# Mutating an antibody Fv against a GST C-terminal domain-containing protein

The target was a GST C-terminal domain-containing protein from Paracoccaceae: MDARINFVLTELEAPLWMAARHSFVLPEDRRHPEIKPWLKDDFRDAGQRFTRLLDGAQFLAGDTFTIADIVAGHTIGWSIVAKFDPSDELKAYLRNLSDRPAWQRARAD

The starting Fv, numbered sequentially along each chain: VH: DVQLQESGPGLVKPSQSLSLTCTVTGYANTYGYLWNWIRQFPGNELEWMGYIHYTGATEYNPSLKSRISITRDTSKNQFFLQLNPVTTEDTATYYCARLDVITLIFDYWGQGTLVTVSA VL: DIKMTQSPSLMSASPGEKVTMTCSASSSDNFMYWYQQKPRSSPKPWIYLTDKLASGVPARFSGSGSGTSYSLTISSMEAEDAATYYCQQHDEDPETFGAGTKLEIK

A model of the two together, with the target as the first chain:
Amino acid sequence: MDARINFVLTELEAPLWMAARHSFVLPEDRRHPEIKPWLKDDFRDAGQRFTRLLDGAQFLAGDTFTIADIVAGHTIGWSIVAKFDPSDELKAYLRNLSDRPAWQRARAD
Amino acid sequence: DVQLQESGPGLVKPSQSLSLTCTVTGYANTYGYLWNWIRQFPGNELEWMGYIHYTGATEYNPSLKSRISITRDTSKNQFFLQLNPVTTEDTATYYCARLDVITLIFDYWGQGTLVTVSA
Amino acid sequence: DIKMTQSPSLMSASPGEKVTMTCSASSSDNFMYWYQQKPRSSPKPWIYLTDKLASGVPARFSGSGSGTSYSLTISSMEAEDAATYYCQQHDEDPETFGAGTKLEIK
């Protein structure tokens, strides 16, 4: 379980965070927005590894929804809006997470 | 409940800067959301302007990229729009809106504030 | 930019009628999002991920579609459904909205 959370934080989310640093977290004269294409490549590669880790299961822990899925769902959702172009497999995983009644009830508030 | 409220001047002169504040109440957790500005022109056309993420990351509509800045004060649960310079074509109702990154829908909107750009 | 074309721009329906409005995208999308707006109010989330109802949306609403063609359907019109409905996409930068379909009650 913790290995899956660490993978999402280190491999999948880190490219998004690094793009943020070079967009406006760093001082303007320290920004290198030109690295964003490389960060998108890193995200794509990490996404392929995520898909293999999932191995066709509904959730990262197999048949049980856990906090790892919350972290992964957040990361994939953000990548869509940031136009990191996640794979169809990542989008399908996100859609499955949004189908859960518990997610739908929590989001209604 | 989460509430968003826009504030700022309702009248701005051409060539000057438009500055708006969105104040977020009833919610302390910023994880899982993007904070957006969206405007609606007098003909009812909606235009997404940009967002800021809790990490400070922004994305802007390319049509506004040279004029827009979205910033945030995490200590006050506020985020800001600056549009500079403005023309009369920037007259619109400005909304702040929260995007839920799981559902990808703008789930809470402010009431909107009309900004008129006129000499 | 993905251009979103909503049709019709204006329509009317009597109570109990089935209502269908469409949203066409200029290039293929994965999902579509819909908002309801009443006069003097901000838009409200209505349908997300093409076919899922936002909180509080009556079960008479449904969404469908794929690729470039999406629709919002009301199985039986109610007076409270009179509003303008906007579709919206996240597939390409910038996010874009349709021009809206205004739905009136007869």

All the structures and binding effects I describe were computed, and none was measured.

## 1. VH D100I

Against the target, the VH D100I variant was predicted to perform on par with the parent, our starting Fv. In CDR-H3, aspartate had formed a salt bridge with target R107. Isoleucine kept only the packing, while VH V101 reached target W78. The bridge seemed dispensable, and the parent stayed.

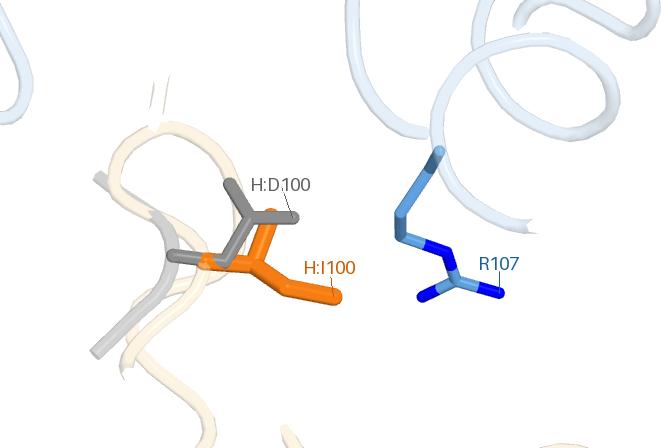
VH D100I beside target R107, with the old side chain gray, the new one orange and target residues blue. These views use one predicted model apiece and draw its polar contacts as dashes; a bond that most other predictions lack is treated as absent in the text.

## 2. VH Y51I

Taken alone, VH Y51I might well bind as tightly as the parent, by prediction. The CDR-H2 tyrosine had rested against target V81, which isoleucine only grazed. New contacts, from the VH G32 backbone to target R107 and from VH E59 to target F24, may have compensated. Tyrosine stayed.

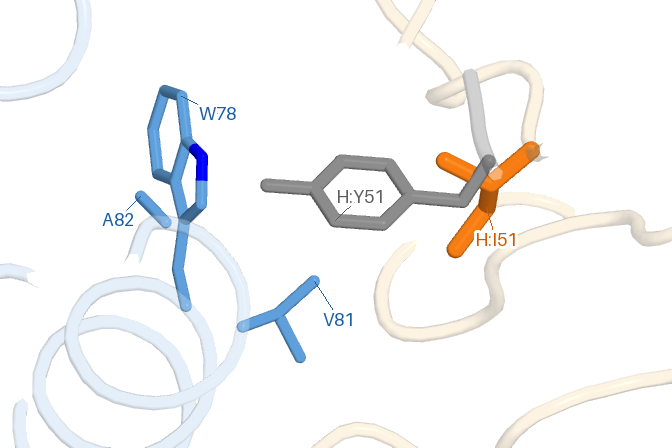
VH Y51I with target W78, V81 and A82.

## 3. VL S55F

If I had to sum up the prediction for VL S55F in a word, it'd be neutral. Neither residue at this CDR-L2 position kept hold of the target, so the ring apparently had nothing to offer. Serine remained.

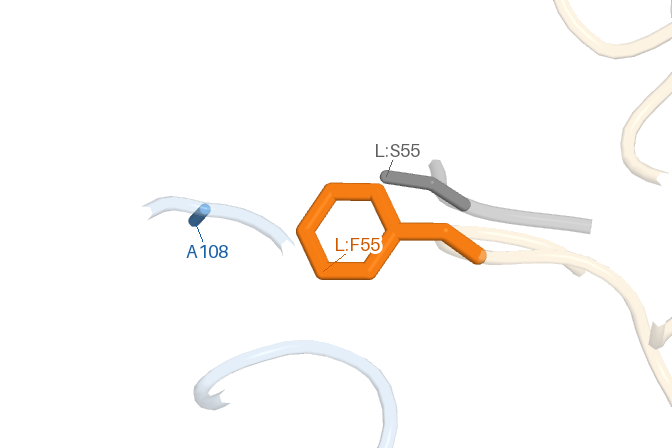
VL S55F with target A108.

## 4. VH Y54R

Carrying VH Y54R, the modelled complex appeared less stable than the parent's. This CDR-H2 tyrosine had only brushed target H74, and the variant could not be placed reliably, so contacts give us no explanation. The mutation was dropped.

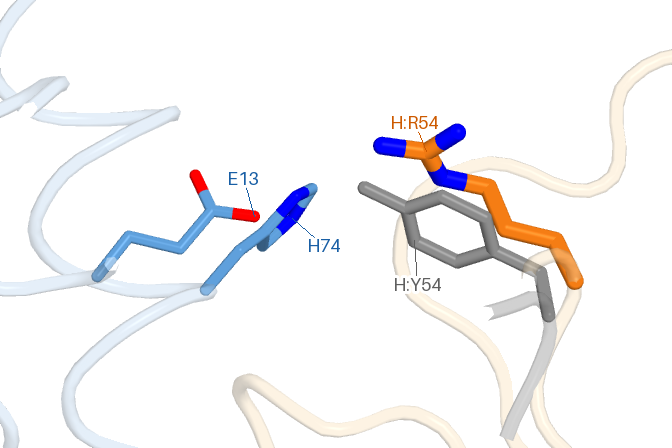
VH Y54R with target E13 and H74.

## 5. VH V101L

Against the target, VH V101L was predicted to perform far better than the parent. The CDR-H3 valine had lain against target H74 and G77. Leucine kept both and extended to W78, while VH E59 met target F24. Glycine leaves open space on a helix, and the longer hydrophobic side chain probably filled it better. This became the parent.

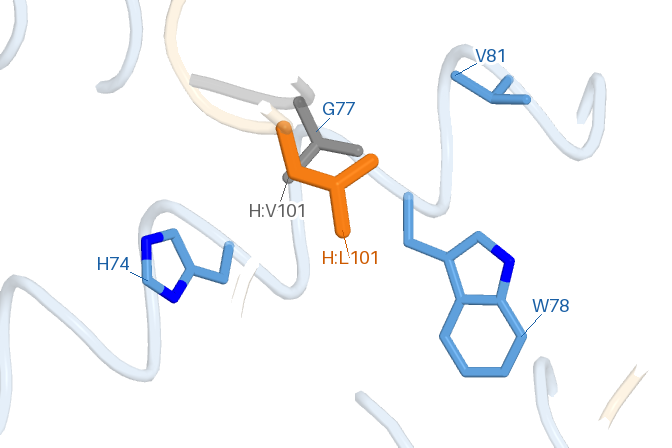
VH V101L with target H74, G77, W78 and V81.

## 6. VH D100Y

On this new background, VH D100Y was predicted to bind more tightly than the parent. Giving up the salt bridge to target R107, tyrosine lay against target H74 and W103 and hydrogen-bonded to H74. VL F31 and K52 also gained contact with target R95 and S98, respectively. The ring plausibly reached aromatic neighbours that isoleucine had not. It was carried forward.

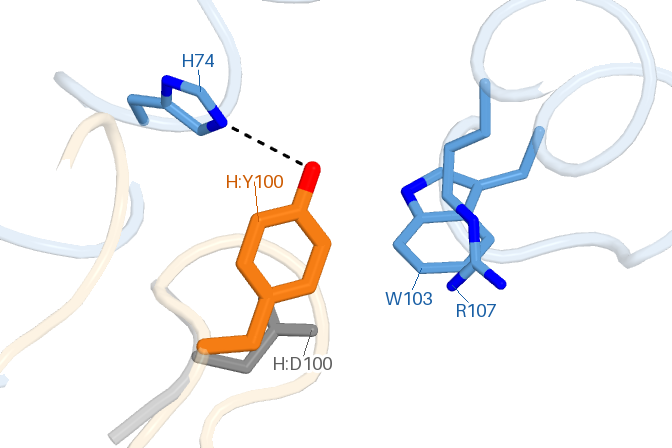
VH D100Y with target H74, W103 and R107.

## 7. VH H53Y

My one word for the VH H53Y prediction would be better. Both rings at this CDR-H2 position leaned on target W78, and the larger tyrosine may have covered the tryptophan more fully. The gain came even though VH Y100 lost its hydrogen bond to target H74. Y53 joined the parent.

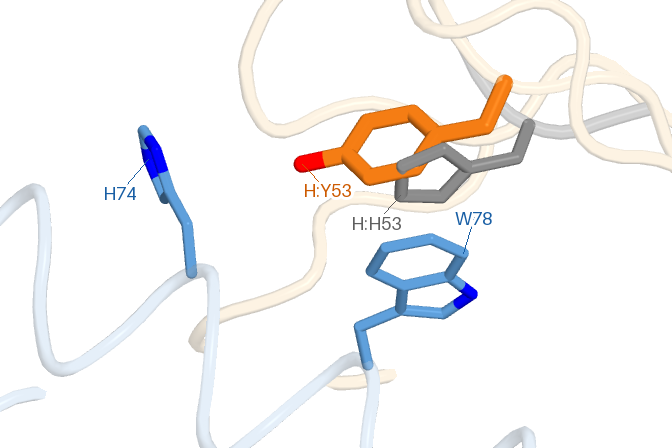
VH H53Y with target H74 and W78.

## 8. VH T55K

With VH T55K in CDR-H2, the modelled complex appeared as stable as the parent's. Lysine touched target W17 as threonine had, presumably through its aliphatic stem, and its charge found no steady partner. Threonine stayed.

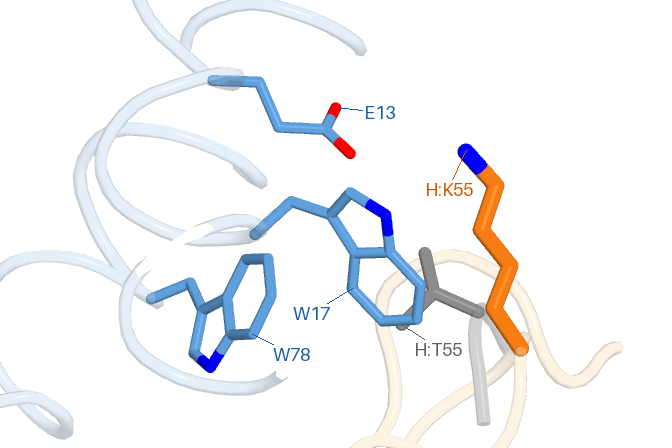
VH T55K with target E13, W17 and W78.

## 9. VH Y51L

Against the target, VH Y51L was predicted to perform worse than the parent. By now Y51 hydrogen-bonded to target W78 besides touching V81. Leucine could not form that bond and scarcely reached V81. VH Y54 also lost its hydrogen bond to target E13, and VH A57 left target W17 and W78, although VH Y100 regained its bond to target H74.

Why had isoleucine been tolerated earlier? Perhaps because the tyrosine then had no hydrogen bond to lose. The parent stood.

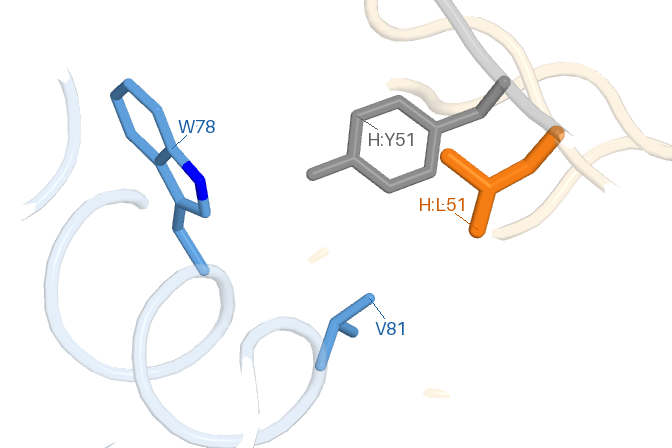
VH Y51L with target W78 and V81.

## 10. VL D91E

Taken alone, VL D91E might well match the parent's predicted affinity. Both acids at this CDR-L3 position merely skimmed target K83, so the extra length bought no salt bridge. Aspartate remained.

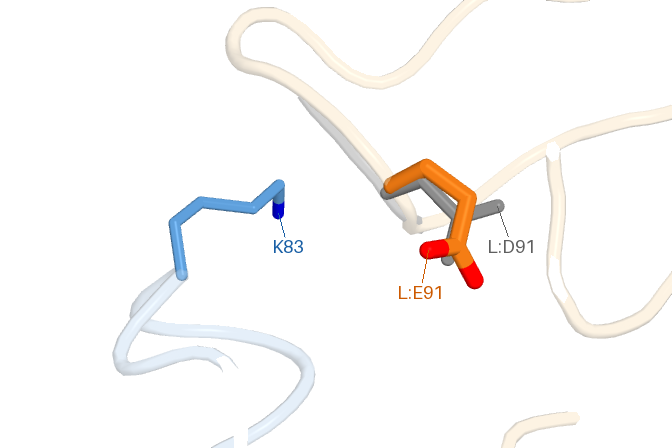
VL D91E with target K83.

## 11. VL E92D

In a word, the prediction for VL E92D was neutral. Shortening the neighbouring CDR-L3 acid left its contact with target K83 as faint as before, suggesting that length mattered little here. Glutamate remained.

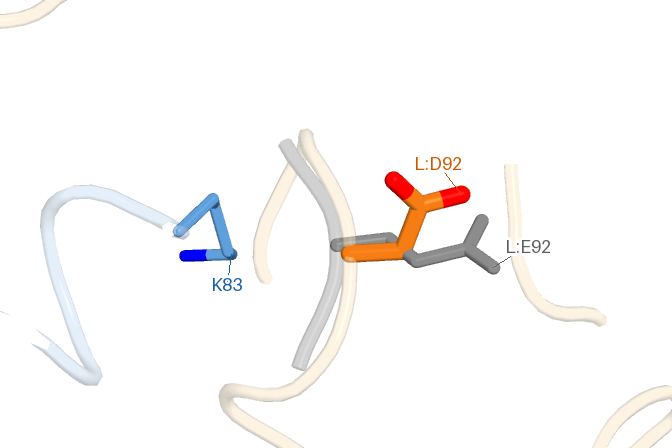
VL E92D with target K83.

## 12. VH T58S

Carrying VH T58S, the modelled complex looked as stable as the parent's. The CDR-H2 threonine had lightly touched target A20, F24 and V25, while serine brushed only F24. VL D93 also lost its salt bridge to target K83, at no evident cost. The parent was retained.

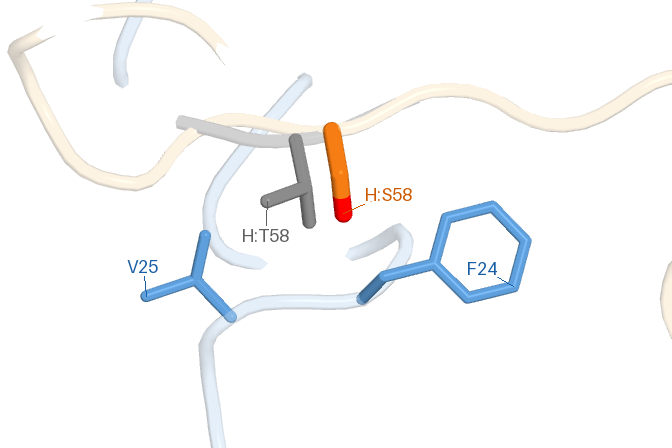
VH T58S with target F24 and V25.

## 13. VH I102P

Against the target, VH I102P was predicted to perform far worse than the parent. The CDR-H3 isoleucine had nestled among target G73, H74, L94, L97 and S98. Proline kept G73 and H74 and met W103, but let go of the rest. CDR-H2 also lost its hydrogen bonds to target W78 and E13. Proline probably lacked the reach, and may have distorted the loop. It was discarded.

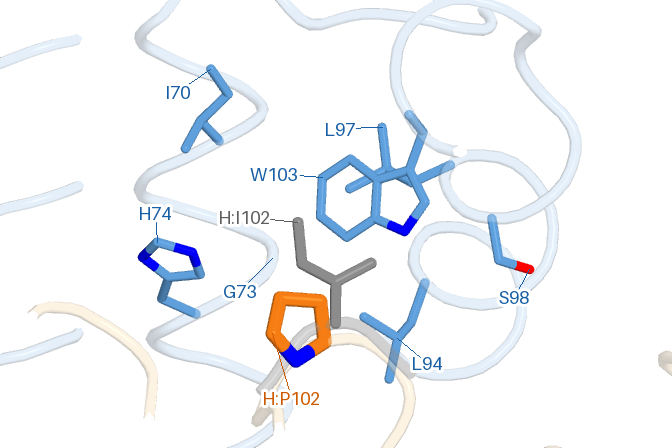
VH I102P with target G73, H74, L94, L97, S98 and W103.

## 14. VH E59S

By itself, VH E59S might well bind as tightly as the parent, according to the prediction. Both residues at this CDR-H2 position met target F24, a contact that apparently needed no charge. Glutamate stayed.

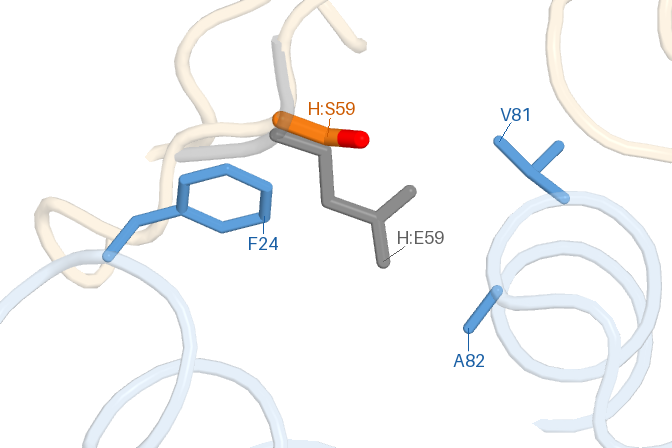
VH E59S with target F24, V81 and A82.

## 15. VH Y51M

Summed up in a word, the prediction for VH Y51M was worse. Methionine preserved the contact with target V81 but not the hydrogen bond to W78, and VH Y54 and A57 let go as they had with leucine. Gains elsewhere, including a hydrogen bond from VH Y33 to target R107, did not compensate. Hydrophobic contact alone seemed insufficient, so tyrosine stayed.

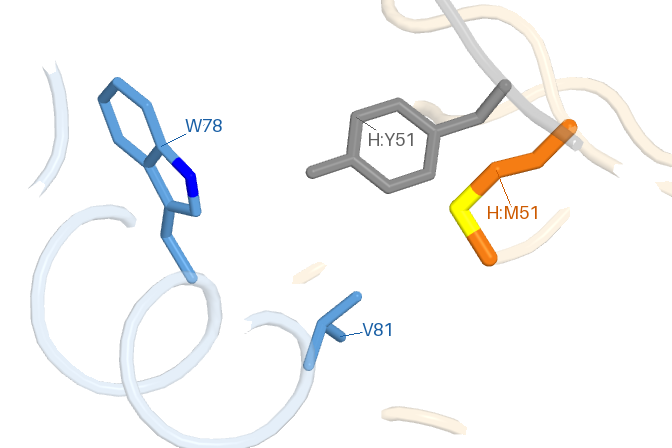
VH Y51M with target W78 and V81.

## 16. VH G32A

Carrying VH G32A, the modelled complex appeared far less stable than the parent's. The CDR-H1 glycine had hardly touched target H74. Alanine pressed against it, and VH Y31 and Y53 gained hydrogen bonds to it. Yet CDR-H2 lost its bonds to target W78 and E13, and VH A57 left target W17. I suspect the methyl group shifted the fit, or the loop needed glycine's flexibility. Glycine was kept.

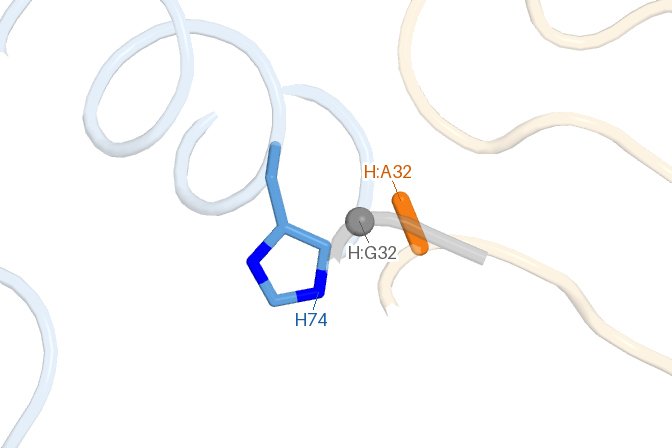
VH G32A with target H74.

## 17. VH A57F

Against the target, VH A57F was predicted to fare worse than the parent. The CDR-H2 alanine had sat against target W17 and W78, and phenylalanine added A20 and V25. However, VH Y51 and Y54 lost their hydrogen bonds, and VH Y60 left target F24. The bulky ring probably displaced its neighbours, so alanine stayed.

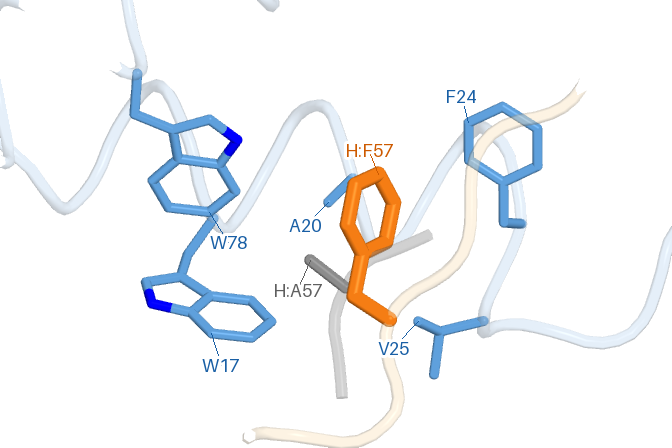
VH A57F with target W17, A20, F24, V25 and W78.

## 18. VH I102A

Taken alone, VH I102A was predicted to bind far less tightly than the parent. Alanine gave up all of isoleucine's contacts and touched only target W103. Hydrogen bonds from VH Y54 to target E13 and from VL Y48 to the target S98 backbone also disappeared. Together with proline, this suggested a pocket that needed a substantial hydrophobic side chain. Isoleucine remained.

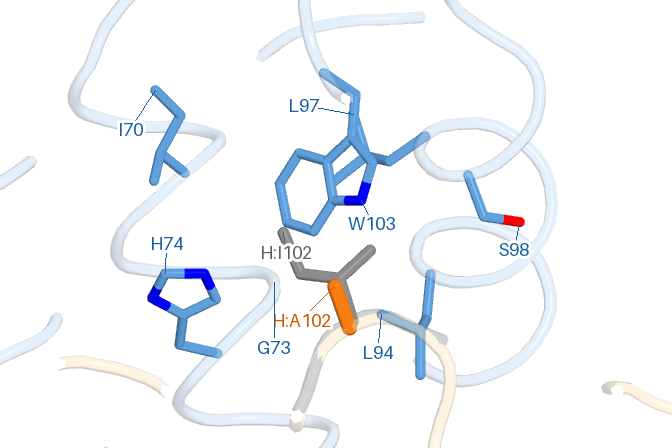
VH I102A with target G73, H74, L94, L97, S98 and W103.

## What this target wants

The best design carried VH H53Y/D100Y/V101L and was predicted to bind far better than the start: VH: DVQLQESGPGLVKPSQSLSLTCTVTGYANTYGYLWNWIRQFPGNELEWMGYIYYTGATEYNPSLKSRISITRDTSKNQFFLQLNPVTTEDTATYYCARLYLITLIFDYWGQGTLVTVSA VL: DIKMTQSPSLMSASPGEKVTMTCSASSSDNFMYWYQQKPRSSPKPWIYLTDKLASGVPARFSGSGSGTSYSLTISSMEAEDAATYYCQQHDEDPETFGAGTKLEIK

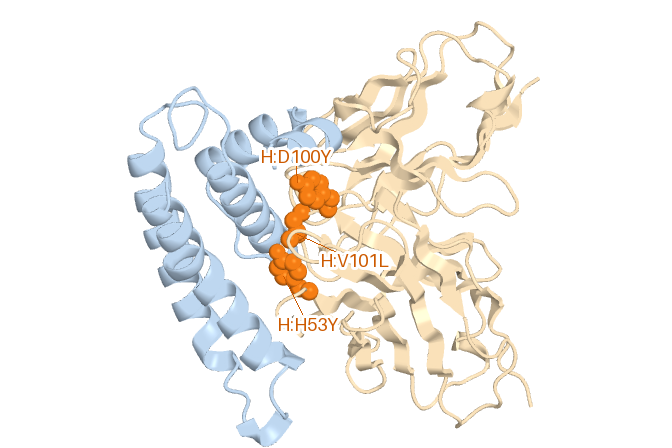
The final complex, with the target pale blue, the Fv pale orange and the mutated side chains as orange spheres.

The predictions favored hydrophobic CDR-H3 side chains along the target's helices: leucine at VH 101 against H74, G77 and W78, and isoleucine at VH 102 reaching L94 and L97. Tyrosine was preferred at VH 100, although it held no steady contact in the final model.

In CDR-H2, they favored tyrosines at VH 51 and 53 against target W78, and at VH 54, which hydrogen-bonded to target E13. VL supplied salt bridges, from D51 to target R95, K52 to target D99, and D93 and E95 to target K83, though none of these VL residues was mutated.

The changes to avoid, by these predictions, were shrinking VH I102, enlarging VH G32 or A57, placing arginine at VH 54, and replacing VH Y51 once its hydrogen bond had formed. Swaps at the fringe made little difference, and extra contacts did not help when CDR-H2 lost its hydrogen bonds.